The starting design is a 65-residue minibinder against a DUF3887 domain-containing protein from Rhodanobacteraceae. All structures and outcomes here come from computational prediction of the binding interface, not from measurement.

Target sequence: MKQAIPFILPAMLMAFGSAQAQTAPAQQPAQSSQQAPQQAPAPTPASAEQTASCGGAVNKALTAMDKGDFNGATQSFDPNGKPTSDKLQQAWGALTQQYGKAKSIGGADKGQMVQGYTVVLVPMQFDKGKVGAEAACGVNGQLVVLRFGLMPNAAGSKS

Starting binder: PFFFYLGPDNPEMEELNREVDRRFEEFARRYRAEHPDLSEEEKEDAEWEYLAMLAAELIEYLKRQ

The predicted pose of the binder on its target:
């Protein structure tokens, strides 16, 4: 997992000559064609049961935050990923200050398995925009990662 | 972009979160520019797969703590 990611770079070797001439020092040329992306283990689809279990943990935490119960929201987290209730309050407050009130919290679907963890995305609708909650859950169904963000198409305010 | 990481106060994890967010934004912008003919659903699916792959970096860091 760690550096087992195959660096595909080997193939290239700087070869091609950058400059027309150099052998050692100047490499590069062509190196512009760099890289294939490094390959982490690819995600695989999670089962519907895994997706629903993780989505439920996320929904429970988000619903608690929406009701102002930030201490209760921390109970959905595994100890290794557990935030303080103050941190949750600050993050939720920043969302509501910027986007207004949450109007709905959606369900997870299309969960992915990554290194034994279930990763899901839960969409939320706020008065002024759509916010995503990405979460990772361990085998015990508790959250180890939770992040808030905008999906890239939210910039579609232009289109 | 993912602008809040909601986990323990850990500066290295916060920095990693910001880095993975920058990588996701760059991927999403490039992917959509390179594939204008795909349906919206196809673009979103690819972005989701990439985002899930990036979550592995956060998970791997937590496993080492």
């Amino acid at each position: 997992m760690k550096q087992a990611i195959p660096f595909i770079l080997p193939a290239m070797l700087m070869a091609f000559g950058s400059a027309q001439a150099q052998t050692a020092p100047a490499q590069q040329p062509a190196q512009s064609s760099q890289q294939a992306p490094q390959q982490a283990p690819a995600p695989t689809p999670a089962s519907a049961e895994q997706t629903a279990s993780c989505g439920g943990a996320v929904n429970k935490a988000l619903t608690a935050m929406d009701k102002g119960d930030f201490n209760g929201a921390t109970q959905s987290f595994d100890p290794n990923g557990k935030p303080t209730s103050d941190k949750l309050q600050q993050a939720w407050g920043a969302l509501t200050q910027q986007y207004g009130k949450a109007k709905s919290i959606g369900g997870a679907d299309k969960g992915q398995m990554v290194q034994g963890y279930t990763v899901v995305l839960v969409p939320m609708q706020f008065d002024k925009g759509k916010v995503g909650a990405e979460a990772a859950c361990g085998v015990n169904g508790q959250l180890v990662v939770l992040r808030f963000g905008l999906m890239p198409n939210a910039a579609g305010s232009k289109s | 972009p993912f602008f809040f990481y909601l986990g323990p106060d850990n500066p290295e994890m916060e920095e990693l979160n910001r880095e993975v967010d920058r990588r996701f934004e760059e991927f999403a912008r490039r992917y959509r520019a390179e594939h204008p003919d795909l349906s919206e659903e196809e673009k979103e699916d690819a972005e989701w797969e990439y985002l899930a792959m990036l979550a592995a970096e956060l998970i791997e860091y937590l496993k080492r703590q």

The binder's short N-terminal strand pairs with a target strand: F3 and F4 form backbone hydrogen bonds with target F148, and L6 with target L146. In the following loop, binder D9 makes a salt bridge with target K87. The binder's first helix touches target K87, R147 and P152, while its second lies across the target's sheet, with W48 against target V119, V120 and L121. This design is the first lead, and each step modifies the current lead.

## Step 1: F2→M and E14→Y

With F2→M and E14→Y, interaction with the target is predicted to be disfavoured. F2, just before the binder's strand, rests against target E134 and R147 through G149, whereas methionine only grazes that area. In the first helix, Y14 trades a salt bridge with target K87 for a hydrogen bond. Losing either the ring's broad surface or the charge pair could be responsible, and both replacements are dropped.

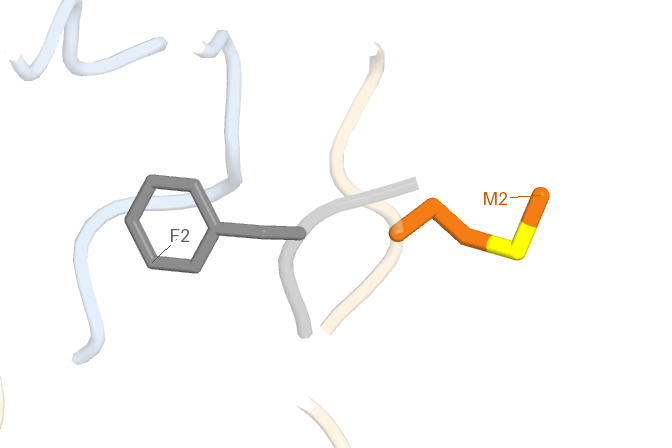
F2→M, with the old binder laid onto the new pose, the old side chain gray and the new one orange; target residues, blue in close-ups, are too distant to appear here. Dashes in these pictures mark polar contacts in a single prediction; the description keeps to bonds found in a majority of the models.

## Step 2: F4→R and L62→I

The computed verdict on F4→R with L62→I is roughly neutral for binding. Arginine gives up the ring's packing against target A91, A94 and F148 but keeps the backbone bond to F148, which may matter more at this strand position. Residue 62, in the second helix, only brushes the target either way. The lead is unchanged.

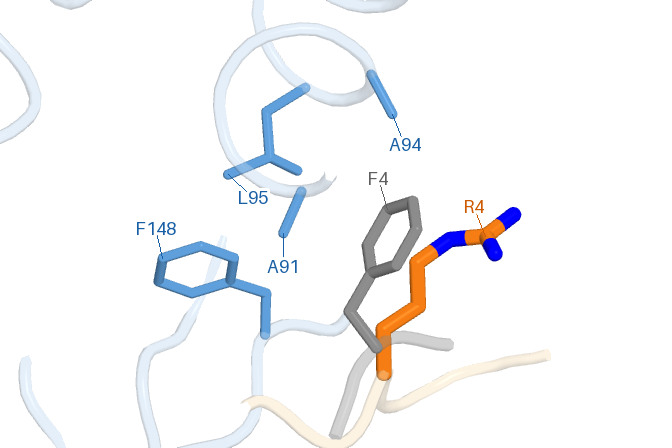
F4→R beside target A91, A94, L95 and F148.

## Step 3: D9→E and A56→Q

With D9→E and A56→Q, predicted affinity falls. E9 keeps the salt bridge to target K87, and Q56 in the second helix gains contact with target V114. However, the backbones of binder Y5 and G7 lose their hydrogen bonds to K87. The longer glutamate may hold that lysine in a less useful position. Neither replacement is kept.

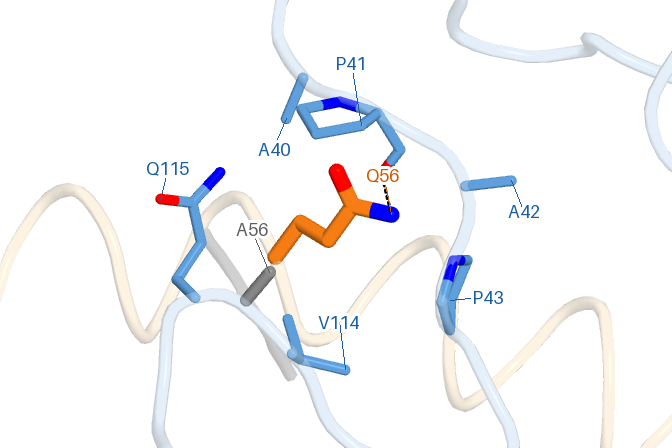
A56→Q near target A40, P43, V114 and Q115.

## Step 4: E44→A and E57→Y

Against the current lead, the variant with E44→A and E57→Y wins on predicted affinity. Both sites are in the second helix. Alanine gives up a hydrogen bond to target N153, while tyrosine lightly touches target A40, where glutamate had no steady contact. Elsewhere, binder D21 gains a salt bridge with target R147, and binder A56 settles against target Q115. These indirect gains may outweigh the lost bond. The variant becomes the lead.

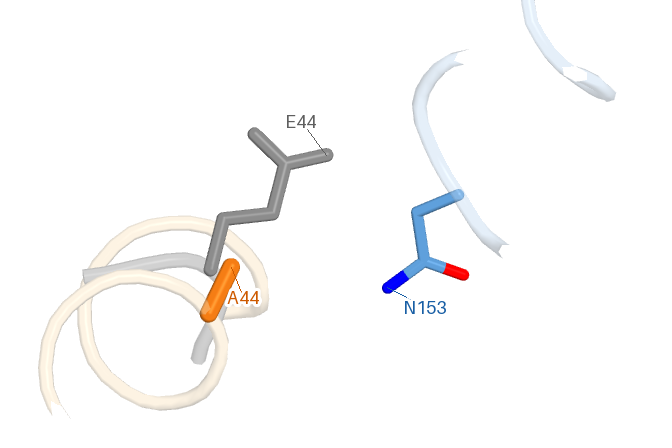
E44→A beside target N153.

## Step 5: A52→S and E60→Q

Were the binder to take on A52→S and E60→Q, the expected result would be weaker binding. In the second helix, S52 keeps target Q112 and adds V119, and residue 60 stays against target Q115. Binder F3 loses contact with target L95. The local contacts explain little, though a hydroxyl beside a valine may be costly to shield from water. The lead stays.

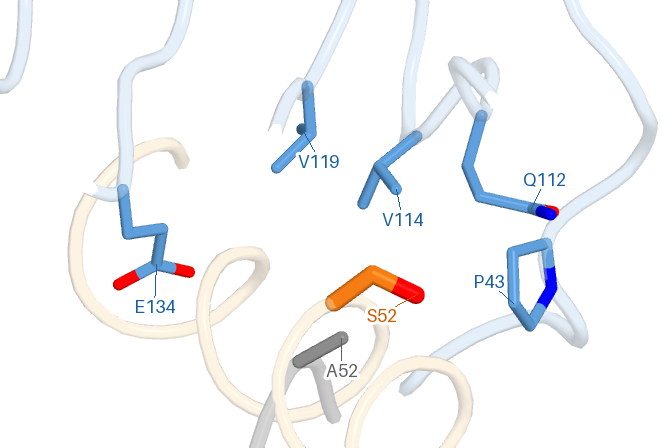
A52→S among target P43, Q112, V114, V119 and E134.

## Step 6: F3→L and A55→F

The modelled affinity of the variant with F3→L and A55→F comes out ahead of the lead. L3 preserves the strand pairing and the packing against target F148, G149 and L150, though it lets go of L95, and binder F2 also loses contacts. In the second helix, A55 reaches only target V119, while F55 also covers E134, A135, A136, V145 and R147. Filling this underused patch of sheet is the likeliest source of the gain, although the replacements are not tested separately. Both carry forward.

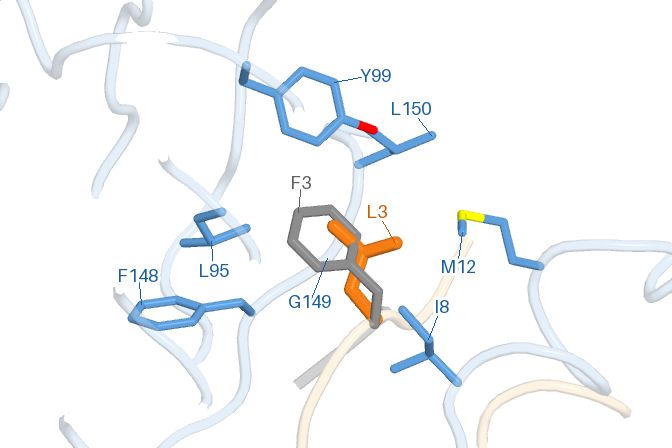
F3→L near target L95, Y99, F148, G149 and L150, with the old binder laid onto the new pose.

## Step 7: E14→A and R32→M

With E14→A and R32→M, the prediction disfavours interaction with the target. Both sit in the first helix. E14 has no steady target contact in the current lead, R32 only skims target N153, and neither new side chain engages the target. The pose shifts, and binder P1 loses its backbone bond to target L150. The contacts do not show why, and the pair is set aside.

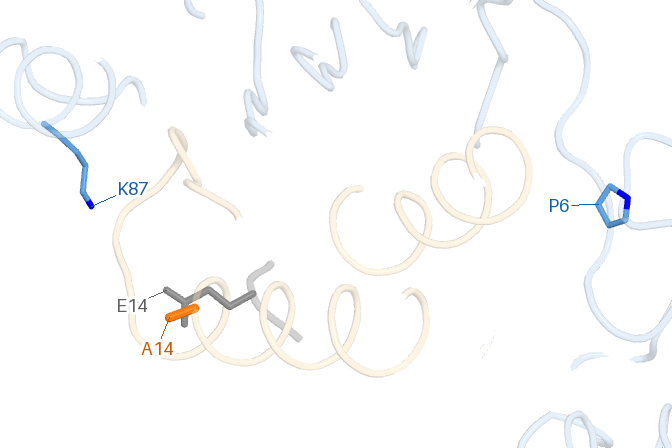
E14→A with target P6 and K87.

## Step 8: L3→W and K63→R

L3→W with K63→R is computed to be strongly destabilizing for binding. W3 loses the backbone bond to target F148 and the contact with L150. Near the end of the second helix, R63 stays against target Y117 but loses lysine's hydrogen bond to the backbone of Q115. The binder also moves. Since phenylalanine and leucine both allow pairing at position 3, tryptophan may simply be too bulky. The lead holds.

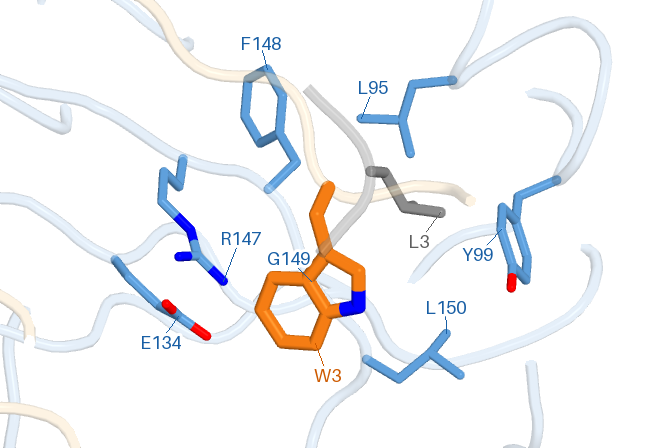
L3→W among target L95, Y99, F148, G149 and L150.

## Step 9: L6→Q and F55→E

With L6→Q and F55→E, predicted affinity falls sharply. Q6 retains the backbone bond to target L146 but abandons leucine's packing against L88, A91 and F148. E55 covers less of the sheet than phenylalanine and brings a negative charge close to target E134, and the pose changes. Both replacements put polar groups where hydrophobic ones fit snugly, so either could account for the loss. Both are discarded.

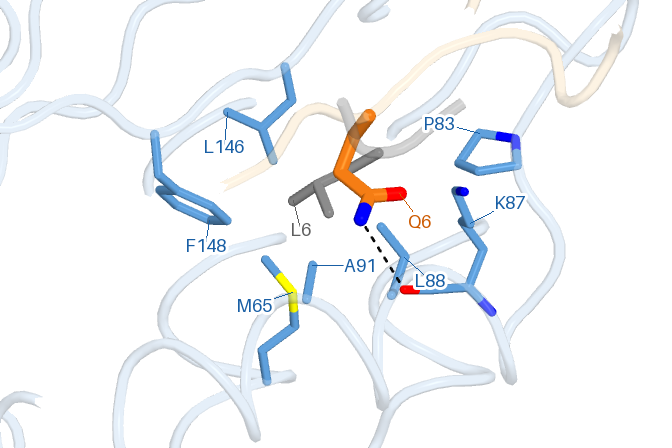
L6→Q among target M65, L88, A91, L146 and F148.

## Step 10: P8→E and R30→S

The variant with P8→E and R30→S roughly ties with the lead on predicted affinity. In the binder's loop, E8 loses contact with target K82 but gains a backbone hydrogen bond with G81. Unlike proline, glutamate has an amide hydrogen to donate, and the exchange seems even. Residue 30, in the first helix, has no steady target contact in either form. Nothing carries forward.

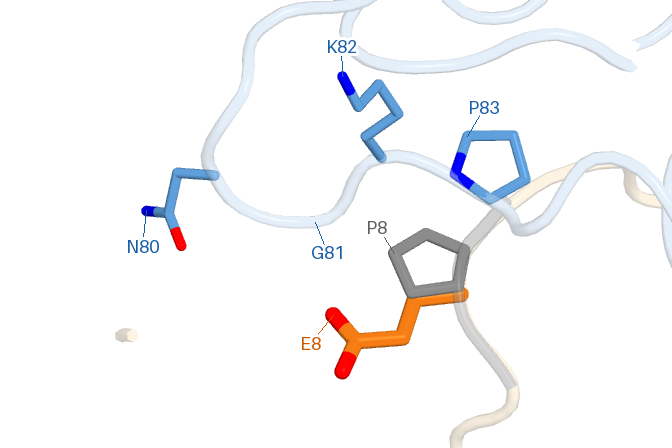
P8→E beside target N80, G81, K82 and P83.

## Step 11: Y5→L and E47→I

Adopting Y5→L and E47→I is expected to bring little change in binding. Strand residue 5 only lightly touches target V145 through R147 as either tyrosine or leucine. In the second helix, I47 sits more firmly against target P152 than glutamate does. The pose shifts, and gains such as binder F2 meeting target Y99 appear to offset binder P1 releasing target L150. The lead remains.

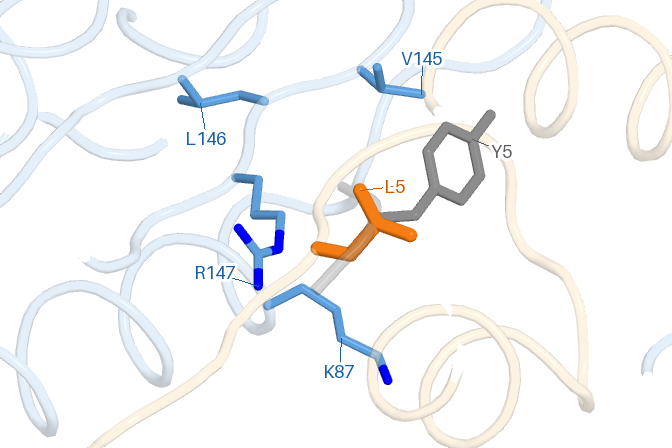
Y5→L near target K87, V145, L146 and R147.

## Step 12: E15→D and K63→V

The computed affinity of the variant with E15→D and K63→V comes out about even with the lead. Neither acid at position 15, in the first helix, makes steady target contact. V63 keeps the packing against target Y117 but loses the hydrogen bond to Q115, and the binder moves. That bond therefore looks dispensable, which hints that W3 was the larger problem in step 8. The pair is not adopted.

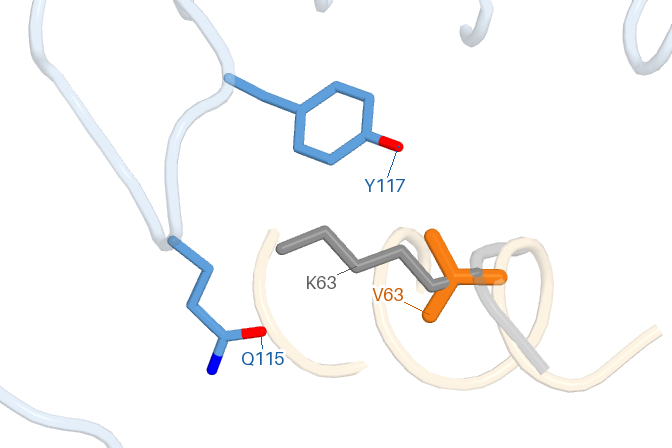
K63→V beside target Q115 and Y117.

## Step 13: D21→W and W48→F

With D21→W and W48→F, interaction is predicted to be heavily disfavoured. D21, in the first helix, has no steady contact in this lead, and tryptophan there merely brushes target R147. F48 still covers target V119 through L121 but lacks the indole NH that bonds to the backbone of target K110. The pose shifts, and binder P1 comes away from target L150. The indole may help fix the second helix in place, though W21 could also be disruptive. The lead is retained.

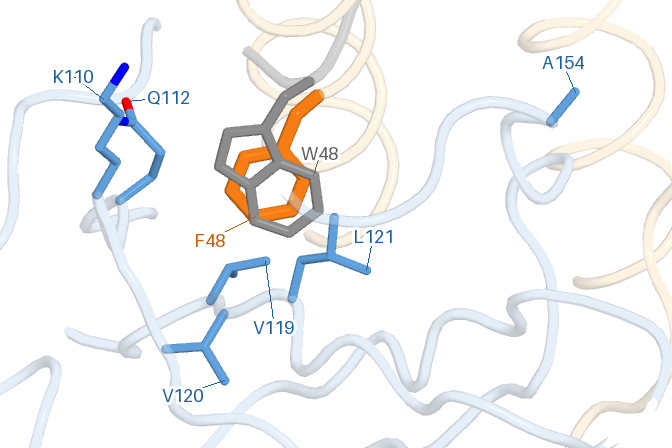
W48→F against target K110, Q112, V119, V120 and L121.

## Step 14: R30→Y and E34→I

The modelled verdict on R30→Y with E34→I is severely destabilizing for binding. Neither of these first-helix positions makes steady target contact before or after, so direct contacts offer no explanation. Still, the binder repositions, and F55 loses target V119 while L58 loses target V145. Serine was tolerated at position 30, so the trouble may lie in the added hydrophobic bulk. Neither replacement stays.

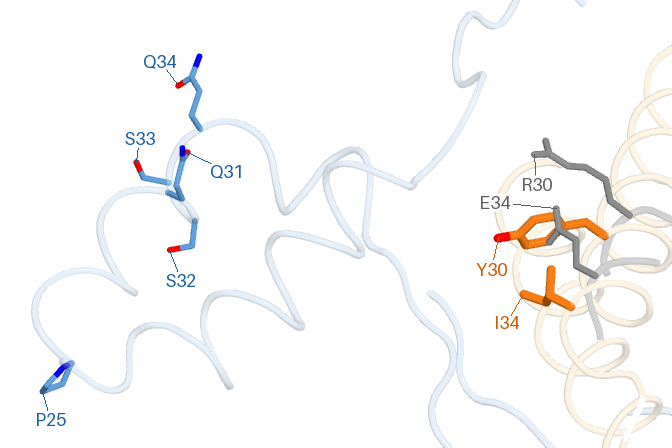
R30→Y and E34→I with target P25 and Q31 through Q34.

## Step 15: V20→W and D45→L

With V20→W and D45→L, expected affinity drops steeply. In the first helix, W20 loses valine's faint contact with target R147. In the second, L45 cannot replace aspartate's salt bridge with target K110. The pose changes, and binder L51 and L58 lose target E134 and V145, respectively. The missing charge pair is a plausible cause, but so is the bulk at position 20. The lead stands.

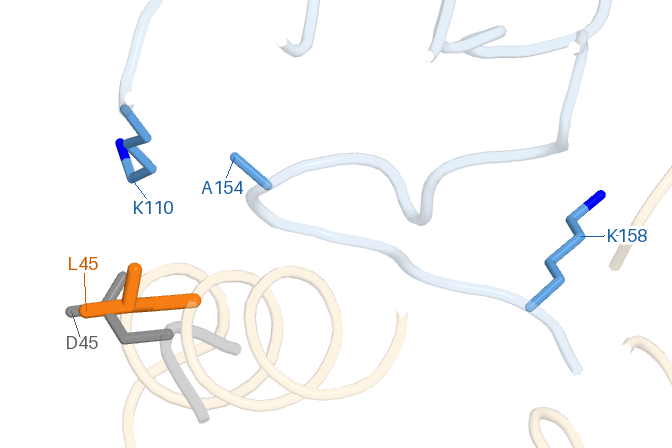
D45→L near target K110, A154 and K158.

## Step 16: E49→R and E60→R

Against the current lead, the variant with E49→R and E60→R wins on predicted affinity. Both lie in the second helix. R49 only grazes target P43 and Q112, where glutamate rested on P43, and residue 60 remains in light contact with target Q115. No new salt bridge explains the gain. Making the acidic binder less negative might help, but that is an inference. Both replacements are kept.

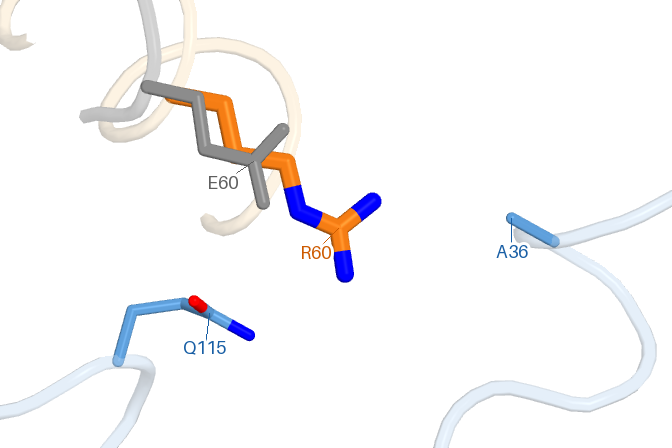
E60→R with target A36 and Q115.

## The resulting design

The best design overall carries F3→L, E44→A, E49→R, A55→F, E57→Y and E60→R. It is predicted to bind far better than the start, with a confidently modelled interface.

Final binder: PFLFYLGPDNPEMEELNREVDRRFEEFARRYRAEHPDLSEEEKADAEWRYLAMLFAYLIRYLKRQ

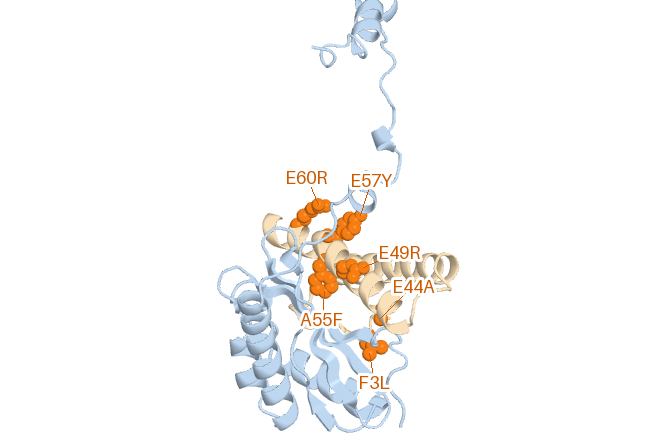
The final complex, with the target pale blue, the binder pale orange and the side chains that differ from the start as orange spheres.

## What this target wants

The predictions favour a binder whose backbone pairs with target L146, F148 and L150. Leucine or phenylalanine suits binder position 3, and leucine at 6 fills the hydrophobic site around target L88, A91 and F148. On the second helix, they favour phenylalanine at 55 over target V119, A136 and V145, and tryptophan at 48, which combines packing with a hydrogen bond to target K110. Aspartates at binder positions 9 and 45 complement target K87 and K110, while positions 4, 5, 8 and 63 appear more tolerant.

Because replacements come in pairs, each individual preference is an inference. With that caveat, the predictions argue against tryptophan at position 3, polar side chains at 6 or 55, an acid near target E134, and bulky hydrophobic additions to the first helix.